Researcher: The target is a gamma-butyrobetaine hydroxylase-like N-terminal domain-containing protein from unclassified Chloroflexota, possibly one domain of it: MEPEEIEVDRPKAEIRIKWNDGHAGYTELSTLRWNCPCAACKGEMGQPGRLAFINRLNPEETRLSRLEAVGLYALKPVWEDGHETGLYTYEHLRDLCQCEECMAAKPGKFKNRRLVG

The starting binder is an antibody Fv: VH: QVQLVQSGGGVVQPRRSLRLSCAASGFTFSNYTMHWVRQAPGKGLEWVAVIQPLANIKYYADSVKGRFTVSRDNSKNTLYLQMNSLRAEDTSVYYCARGPRDYSGSGADYGVLATWGQGTLVTVSS VL: QPVLTQPPSASGSPGQRVTISCSGSSSNSGVIAFNWYQQLPGTAPKLLIYSDNKRHSGVPDRFSGSKSGTSASLAISGLQSEDEAVYYCAAVFKSNADEAVFGGGTKLTVL

Folding the sequences together gives this model.
Amino acid sequence: MEPEEIEVDRPKAEIRIKWNDGHAGYTELSTLRWNCPCAACKGEMGQPGRLAFINRLNPEETRLSRLEAVGLYALKPVWEDGHETGLYTYEHLRDLCQCEECMAAKPGKFKNRRLVG
Amino acid sequence: QVQLVQSGGGVVQPRRSLRLSCAASGFTFSNYTMHWVRQAPGKGLEWVAVIQPLANIKYYADSVKGRFTVSRDNSKNTLYLQMNSLRAEDTSVYYCARGPRDYSGSGADYGVLATWGQGTLVTVSS
Amino acid sequence: QPVLTQPPSASGSPGQRVTISCSGSSSNSGVIAFNWYQQLPGTAPKLLIYSDNKRHSGVPDRFSGSKSGTSASLAISGLQSEDEAVYYCAAVFKSNADEAVFGGGTKLTVL
């Protein structure tokens, strides 16, 4: 499963992905940051990361400075706060899709993590 | 040497479409971010769109979003701009430009447009 | 929405030094770097200065750039008649590191 096209839409605060299987979807930038897989954010070795101890993000943590491709398998967001340690595999990005079809398949997955501010 | 040769301009009626081409030579096209920049007659430079070489990561200026599509064919070393629903205010010389090398590890080079094509005039007129 | 402001015109006599200013809005996201382009009449723009103060290959050392906070300056010493052109500053902002945000351009006249 690989992306054919990725559009960064800063006014809507989302990335939109057309996949090679014909699926077209999107992920909100806040959702992307809340699901950062890096050790500092998610934790590792049974220890929770930073995101387990907060209930909101600062606005600059959800604004994208740049989106980079890493090899043929992942994306690396570079955020306005300087954070760039999260590496999102294409499988992970597909799981974070928030289009109507994907949301219907995963009820309630995204409703409780939103930017407050 | 490093060269960007543009084609595809012309005079076109409003609400019609046109595709611009930018043929690259003298460098490994598939390693570089590519840009479109335009300049209305007697006016300044306006950035239009960018496309990265991997995963076709792209985005647009607000003035063209939804109407223009940037694309690339790395096998032909060619950058494209598909312009739909053209308006009089789209009348400009359109430049393609080579941006930084993809994944160079240097953030200081972002947005640096080192090499420019010769420009292609698009006139949108009734 | 980042904005860069340049004076619309500047002038100088041959041999003199001219400085062209470029100001960013203080309410926008931070500037990462300033770049400068020269556009001679009837030609495409050409990179002069990148990363605030680095000259592009083949650019004479009488062209220099500097940055102070959200502002940048291009200096041309030993002004020559062939320097008559439009000069654009451009900035890279944290809000969109891939976009080249251009100033309005400064038309330099050599008297």

How does it sit?

Modeller: All structures and outcomes here are computed, and none is measured. H: and L: mark the heavy and light chains, target residues have no prefix, and numbering is sequential along each chain.

CDR-H2 runs along a target strand, with backbone hydrogen bonds from H:N56 to I6 and from H:K58 to I6 and V8. H:I57 lies against I6, L67, E68 and A69. CDR-L3 meets R10, S65 and R66, while CDR-H3 reaches R66 and E68.

Researcher: What does H:Y59W do in CDR-H2?

Modeller: It ranks higher and becomes the template, the design that further mutations build on. The tyrosine rests only on V8, whereas tryptophan also reaches R10, L64, S65 and R66. Its larger ring probably spans the two target segments better.

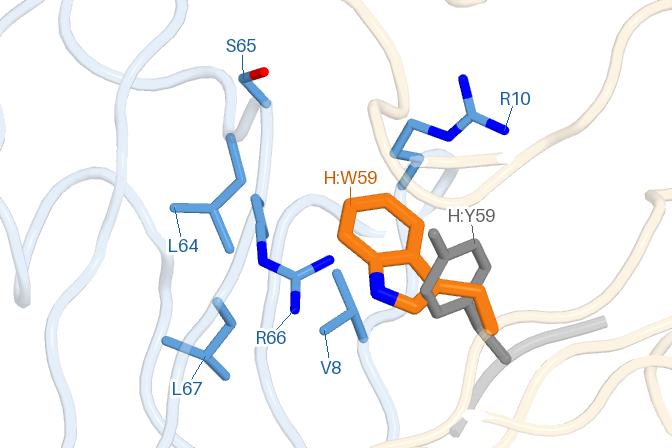
H:Y59W beside V8, R10 and L64 to L67, with the old side chain gray, the new one orange and the target blue. Throughout, dashed lines are the polar contacts of just the one model drawn; a bond that most other predictions lack is treated as absent in the text.

Researcher: And L:D98G in CDR-L3?

Modeller: The modelled interface deteriorates sharply, so the template stays. Aspartate forms a salt bridge with R66, while glycine makes no lasting contact. The hydrogen bond from H:Y110 to E68 also goes, suggesting that the charge pair steadies its surroundings.

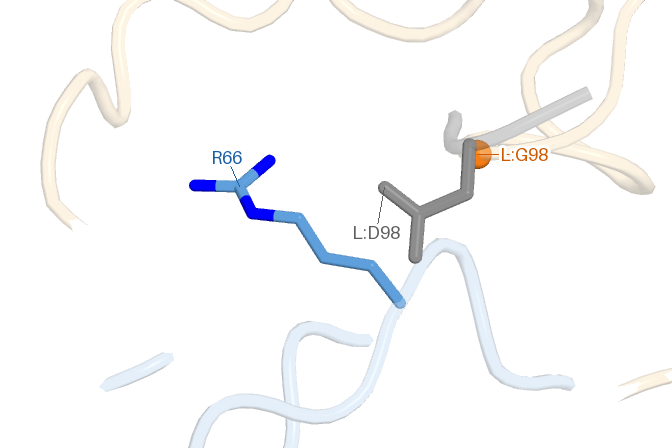
L:D98G beside target R66.

Researcher: What about H:K58G/L:S95Y?

Modeller: It ranks far lower and is dropped. In the template, H:K58 adds a salt bridge with E5 to its strand pairing, and the L:S95 backbone bonds to R10. The mutant cannot be placed reliably on the target, so its contacts are unknown and neither mutation can be singled out.

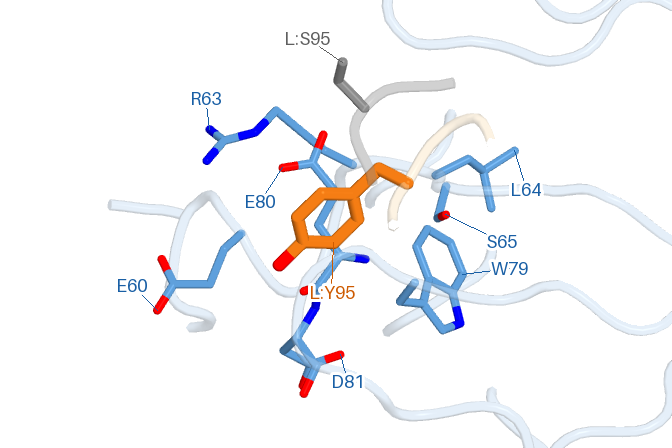
L:S95Y overlaid on the template's pose, near target R63, L64, S65, W79 and E80.

Researcher: How does H:L54I/H:A55L fare in CDR-H2?

Modeller: The calculation favors it, and both mutations join the template. H:I54 touches A69 as the leucine does. Alanine at H:55 only grazes the target, but leucine settles against P3, I6, A69 and Y90. Covering that hydrophobic patch plausibly helps, although neither mutation appears alone and other contacts shift, with H:I57 leaving A69.

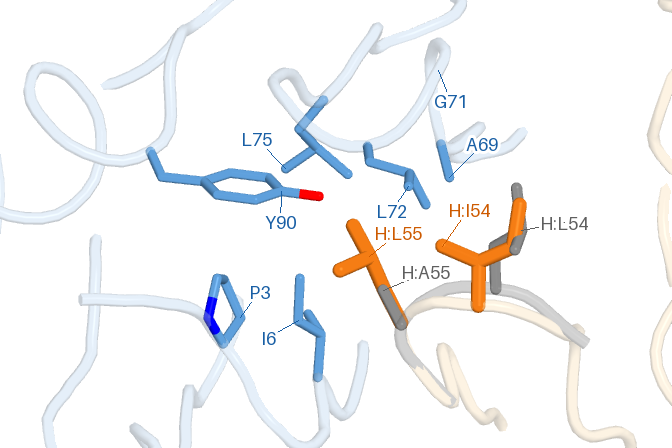
H:L54I/H:A55L with target P3, I6, A69, L75 and Y90.

Researcher: What happens with L:A97L in CDR-L3?

Modeller: The modelled interface improves, making this the template. Both residues pair with the S65 backbone and lie against S65 and R66, so their own contacts do not explain the gain. H:W59 picks up contact with L64 and S65, which may reflect a snugger fit nearby.

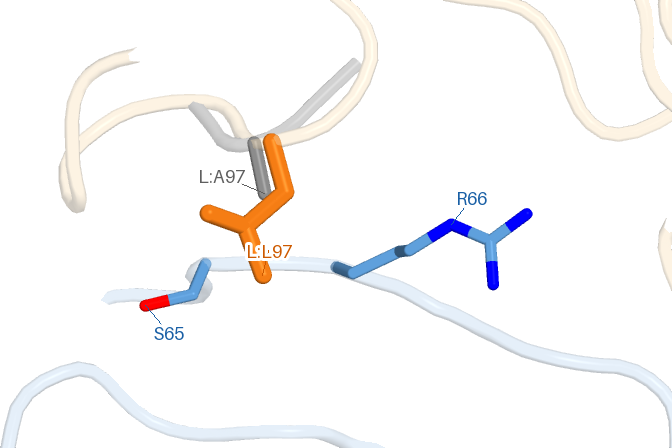
L:A97L beside target S65 and R66.

Researcher: And H:L55M/H:I57F?

Modeller: It is strongly disfavored by the calculation and is not kept. The template has H:L55 on the hydrophobic patch and H:I57 against I6, L67 and E68, but the mutant has no dependable docking arrangement. The longer or bulkier side chains may not fit, though either could be responsible.

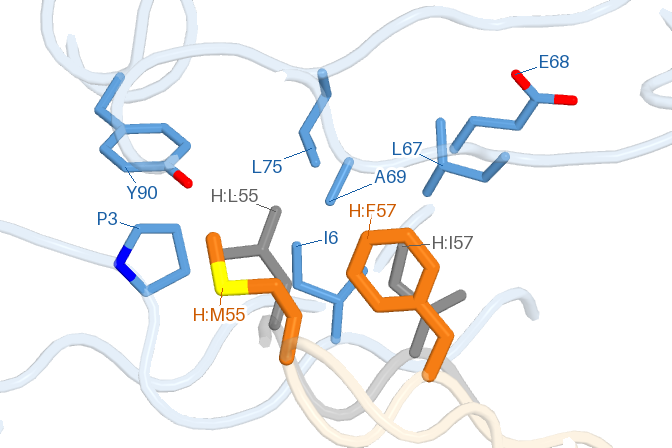
H:L55M/H:I57F with target P3, I6, L67, E68, A69 and Y90.

Researcher: What does H:Y110F do in CDR-H3?

Modeller: It is predicted to be neutral, and the template keeps tyrosine. Either ring rests on R66. The starting design's hydrogen bond to E68 is already absent from this template, so the hydroxyl seems to add little.

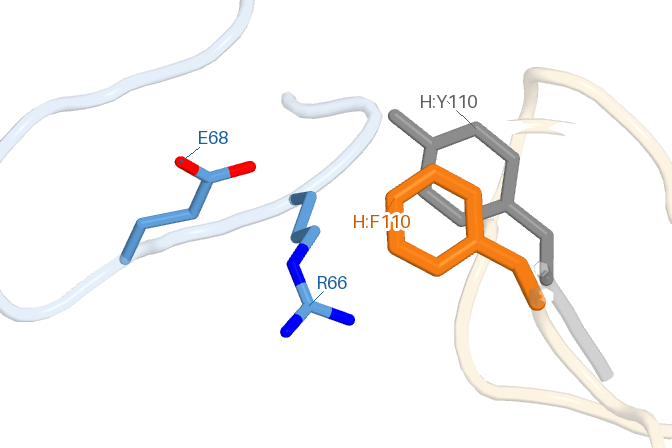
H:Y110F beside target R66 and E68.

Researcher: How about H:W59Y/L:S95Y?

Modeller: This mutant ranks much lower, leaving the template unchanged. H:Y59 keeps V8 and R10 and bonds to the L67 backbone, but gives up L64, S65 and R66. L:Y95 retains the backbone bond to R10 and adds contact with E80. The earlier gain from tryptophan suggests that reverting it costs something, while the share due to L:S95Y is unknown.

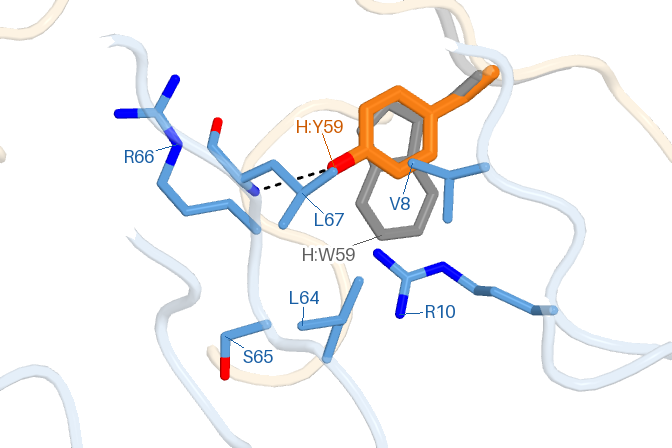
H:W59Y with target V8, R10 and L64 to L67.

Researcher: What comes of H:I57E/H:D102S, across CDR-H2 and CDR-H3?

Modeller: The pair is predicted to be strongly deleterious and is discarded. Glutamate only skims the surface that isoleucine covers, and serine loses the salt bridge that H:D102 makes with R66 in the template. Hydrogen bonds from H:Q52 to L67 and H:N56 to I6 also vanish. A carboxylate probably sits poorly among I6, L67 and acidic E68, but the two effects cannot be separated.

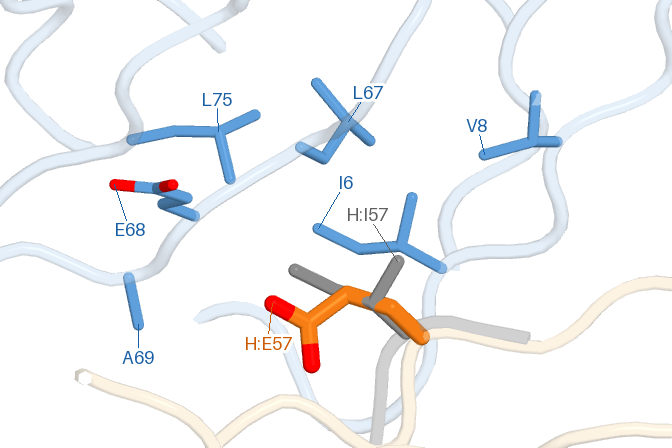
H:I57E with target I6, V8, L67, E68, A69 and L75.

Researcher: And H:D102W alone?

Modeller: It ranks lower, so aspartate stays. Tryptophan lies against R66 and E68 in place of the salt bridge, while H:L55 loses P3 and H:N56 loses E5. Added surface apparently does not make up for the charge pairing.

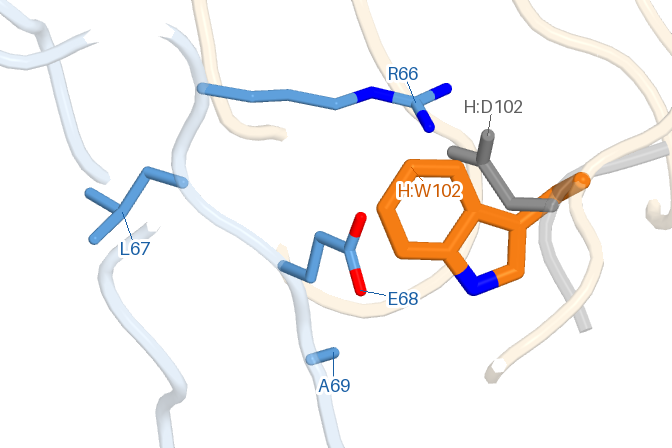
H:D102W beside target R66 to A69.

Researcher: What about H:N56G in CDR-H2?

Modeller: The modelled interface deteriorates greatly, and asparagine is retained. It bonds to the backbones of E4 and I6 and touches E5, whereas glycine scarcely meets I6. H:L55 also loses P3. Glycine's flexibility may loosen the strand pairing, in addition to removing the side chain.

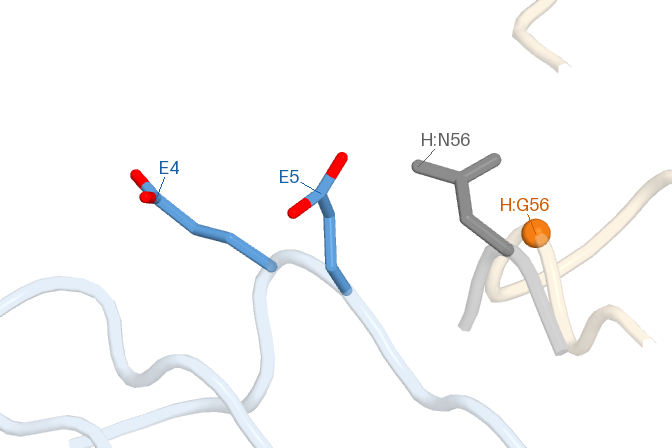
H:N56G beside target E4 and E5.

Researcher: How does L:N96I fare in CDR-L3?

Modeller: The calculation disfavors it, and the template stands. Asparagine only brushes S65 in this template, and isoleucine is similarly marginal near R10 and S65. However, H:W59 loses L64, S65 and R66, so the cost may be indirect.

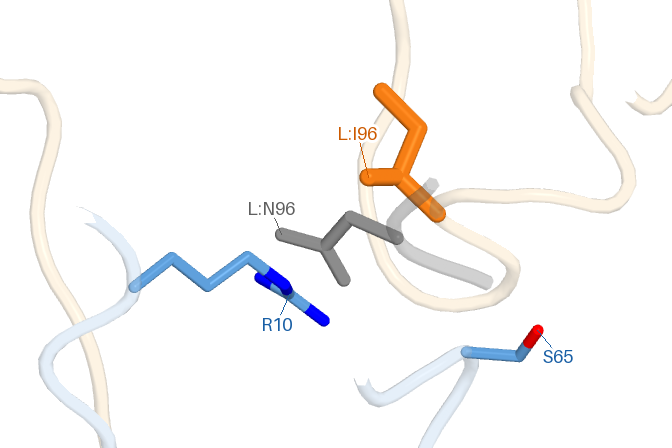
L:N96I with target R10 and S65.

Researcher: And L:K94N in the same loop?

Modeller: It ranks about level with the template and is not adopted. Asparagine keeps the backbone bond to S65 and adds hydrogen bonds to S65 and the E80 backbone. These may merely replace bonds to water.

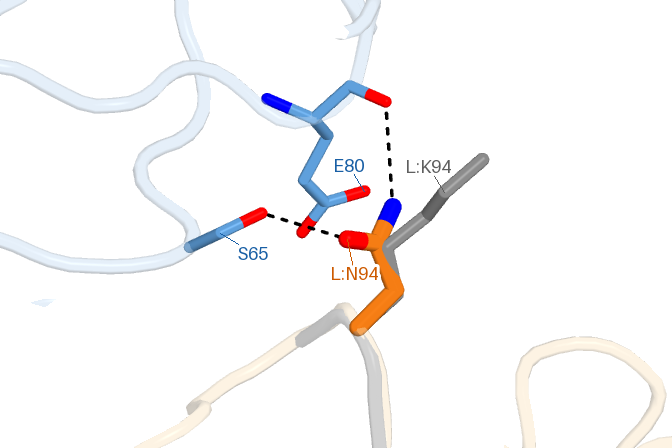
L:K94N beside target S65 and E80.

Researcher: What does H:N56T/H:D102G do?

Modeller: It ranks far lower and is set aside. Threonine preserves the bonds to E4 and I6 but loses contact with E5, and glycine gives up the R66 salt bridge. That loss echoes the other H:D102 mutants, though threonine may contribute too.

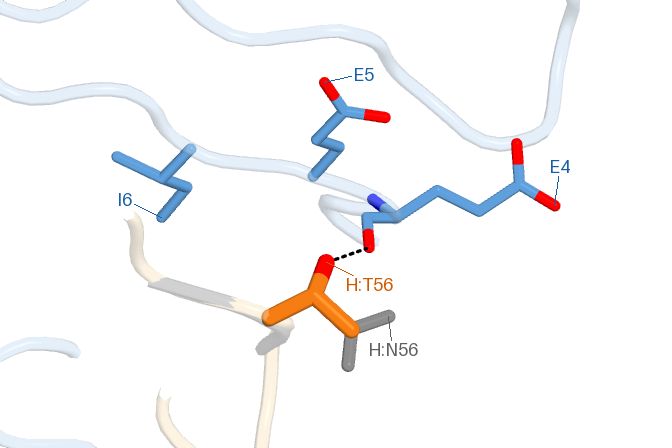
H:N56T with target E4, E5 and I6.

Researcher: Which design ranks highest overall?

Modeller: The template carrying H:L54I/H:A55L/H:Y59W/L:A97L ranks far above the start, with a confidently predicted interface: VH: QVQLVQSGGGVVQPRRSLRLSCAASGFTFSNYTMHWVRQAPGKGLEWVAVIQPILNIKWYADSVKGRFTVSRDNSKNTLYLQMNSLRAEDTSVYYCARGPRDYSGSGADYGVLATWGQGTLVTVSS VL: QPVLTQPPSASGSPGQRVTISCSGSSSNSGVIAFNWYQQLPGTAPKLLIYSDNKRHSGVPDRFSGSKSGTSASLAISGLQSEDEAVYYCAAVFKSNLDEAVFGGGTKLTVL

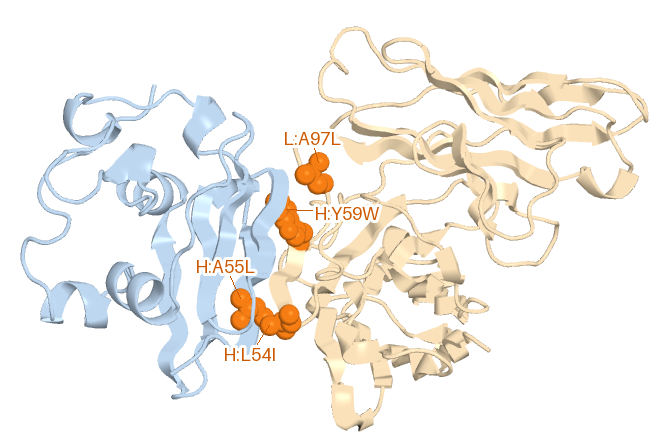
The whole final complex, with the target pale blue, the binder pale orange and side chains that differ from the start as orange spheres.

Researcher: What does this target want from a binder?

Modeller: The predictions favor a CDR-H2 backbone paired with I6 and V8, with asparagine at H:56 and, in the best design, H:K58 facing E5. They favor tryptophan at H:59, leucine at L:97, and branched aliphatic residues at H:54, H:55 and H:57 over the surface around I6, L67 and A69. R66 is best met by aspartates at both L:98 and H:102, with either tyrosine or phenylalanine at H:110.

They argue against removing either aspartate, placing glycine at H:56 or putting isoleucine at L:96. Glutamate or phenylalanine at H:57, methionine at H:55, threonine at H:56, glycine at H:58 and tyrosine at L:95 are suspect, but only on evidence from paired mutations. Extra hydrogen bonds at L:94 bring no predicted gain.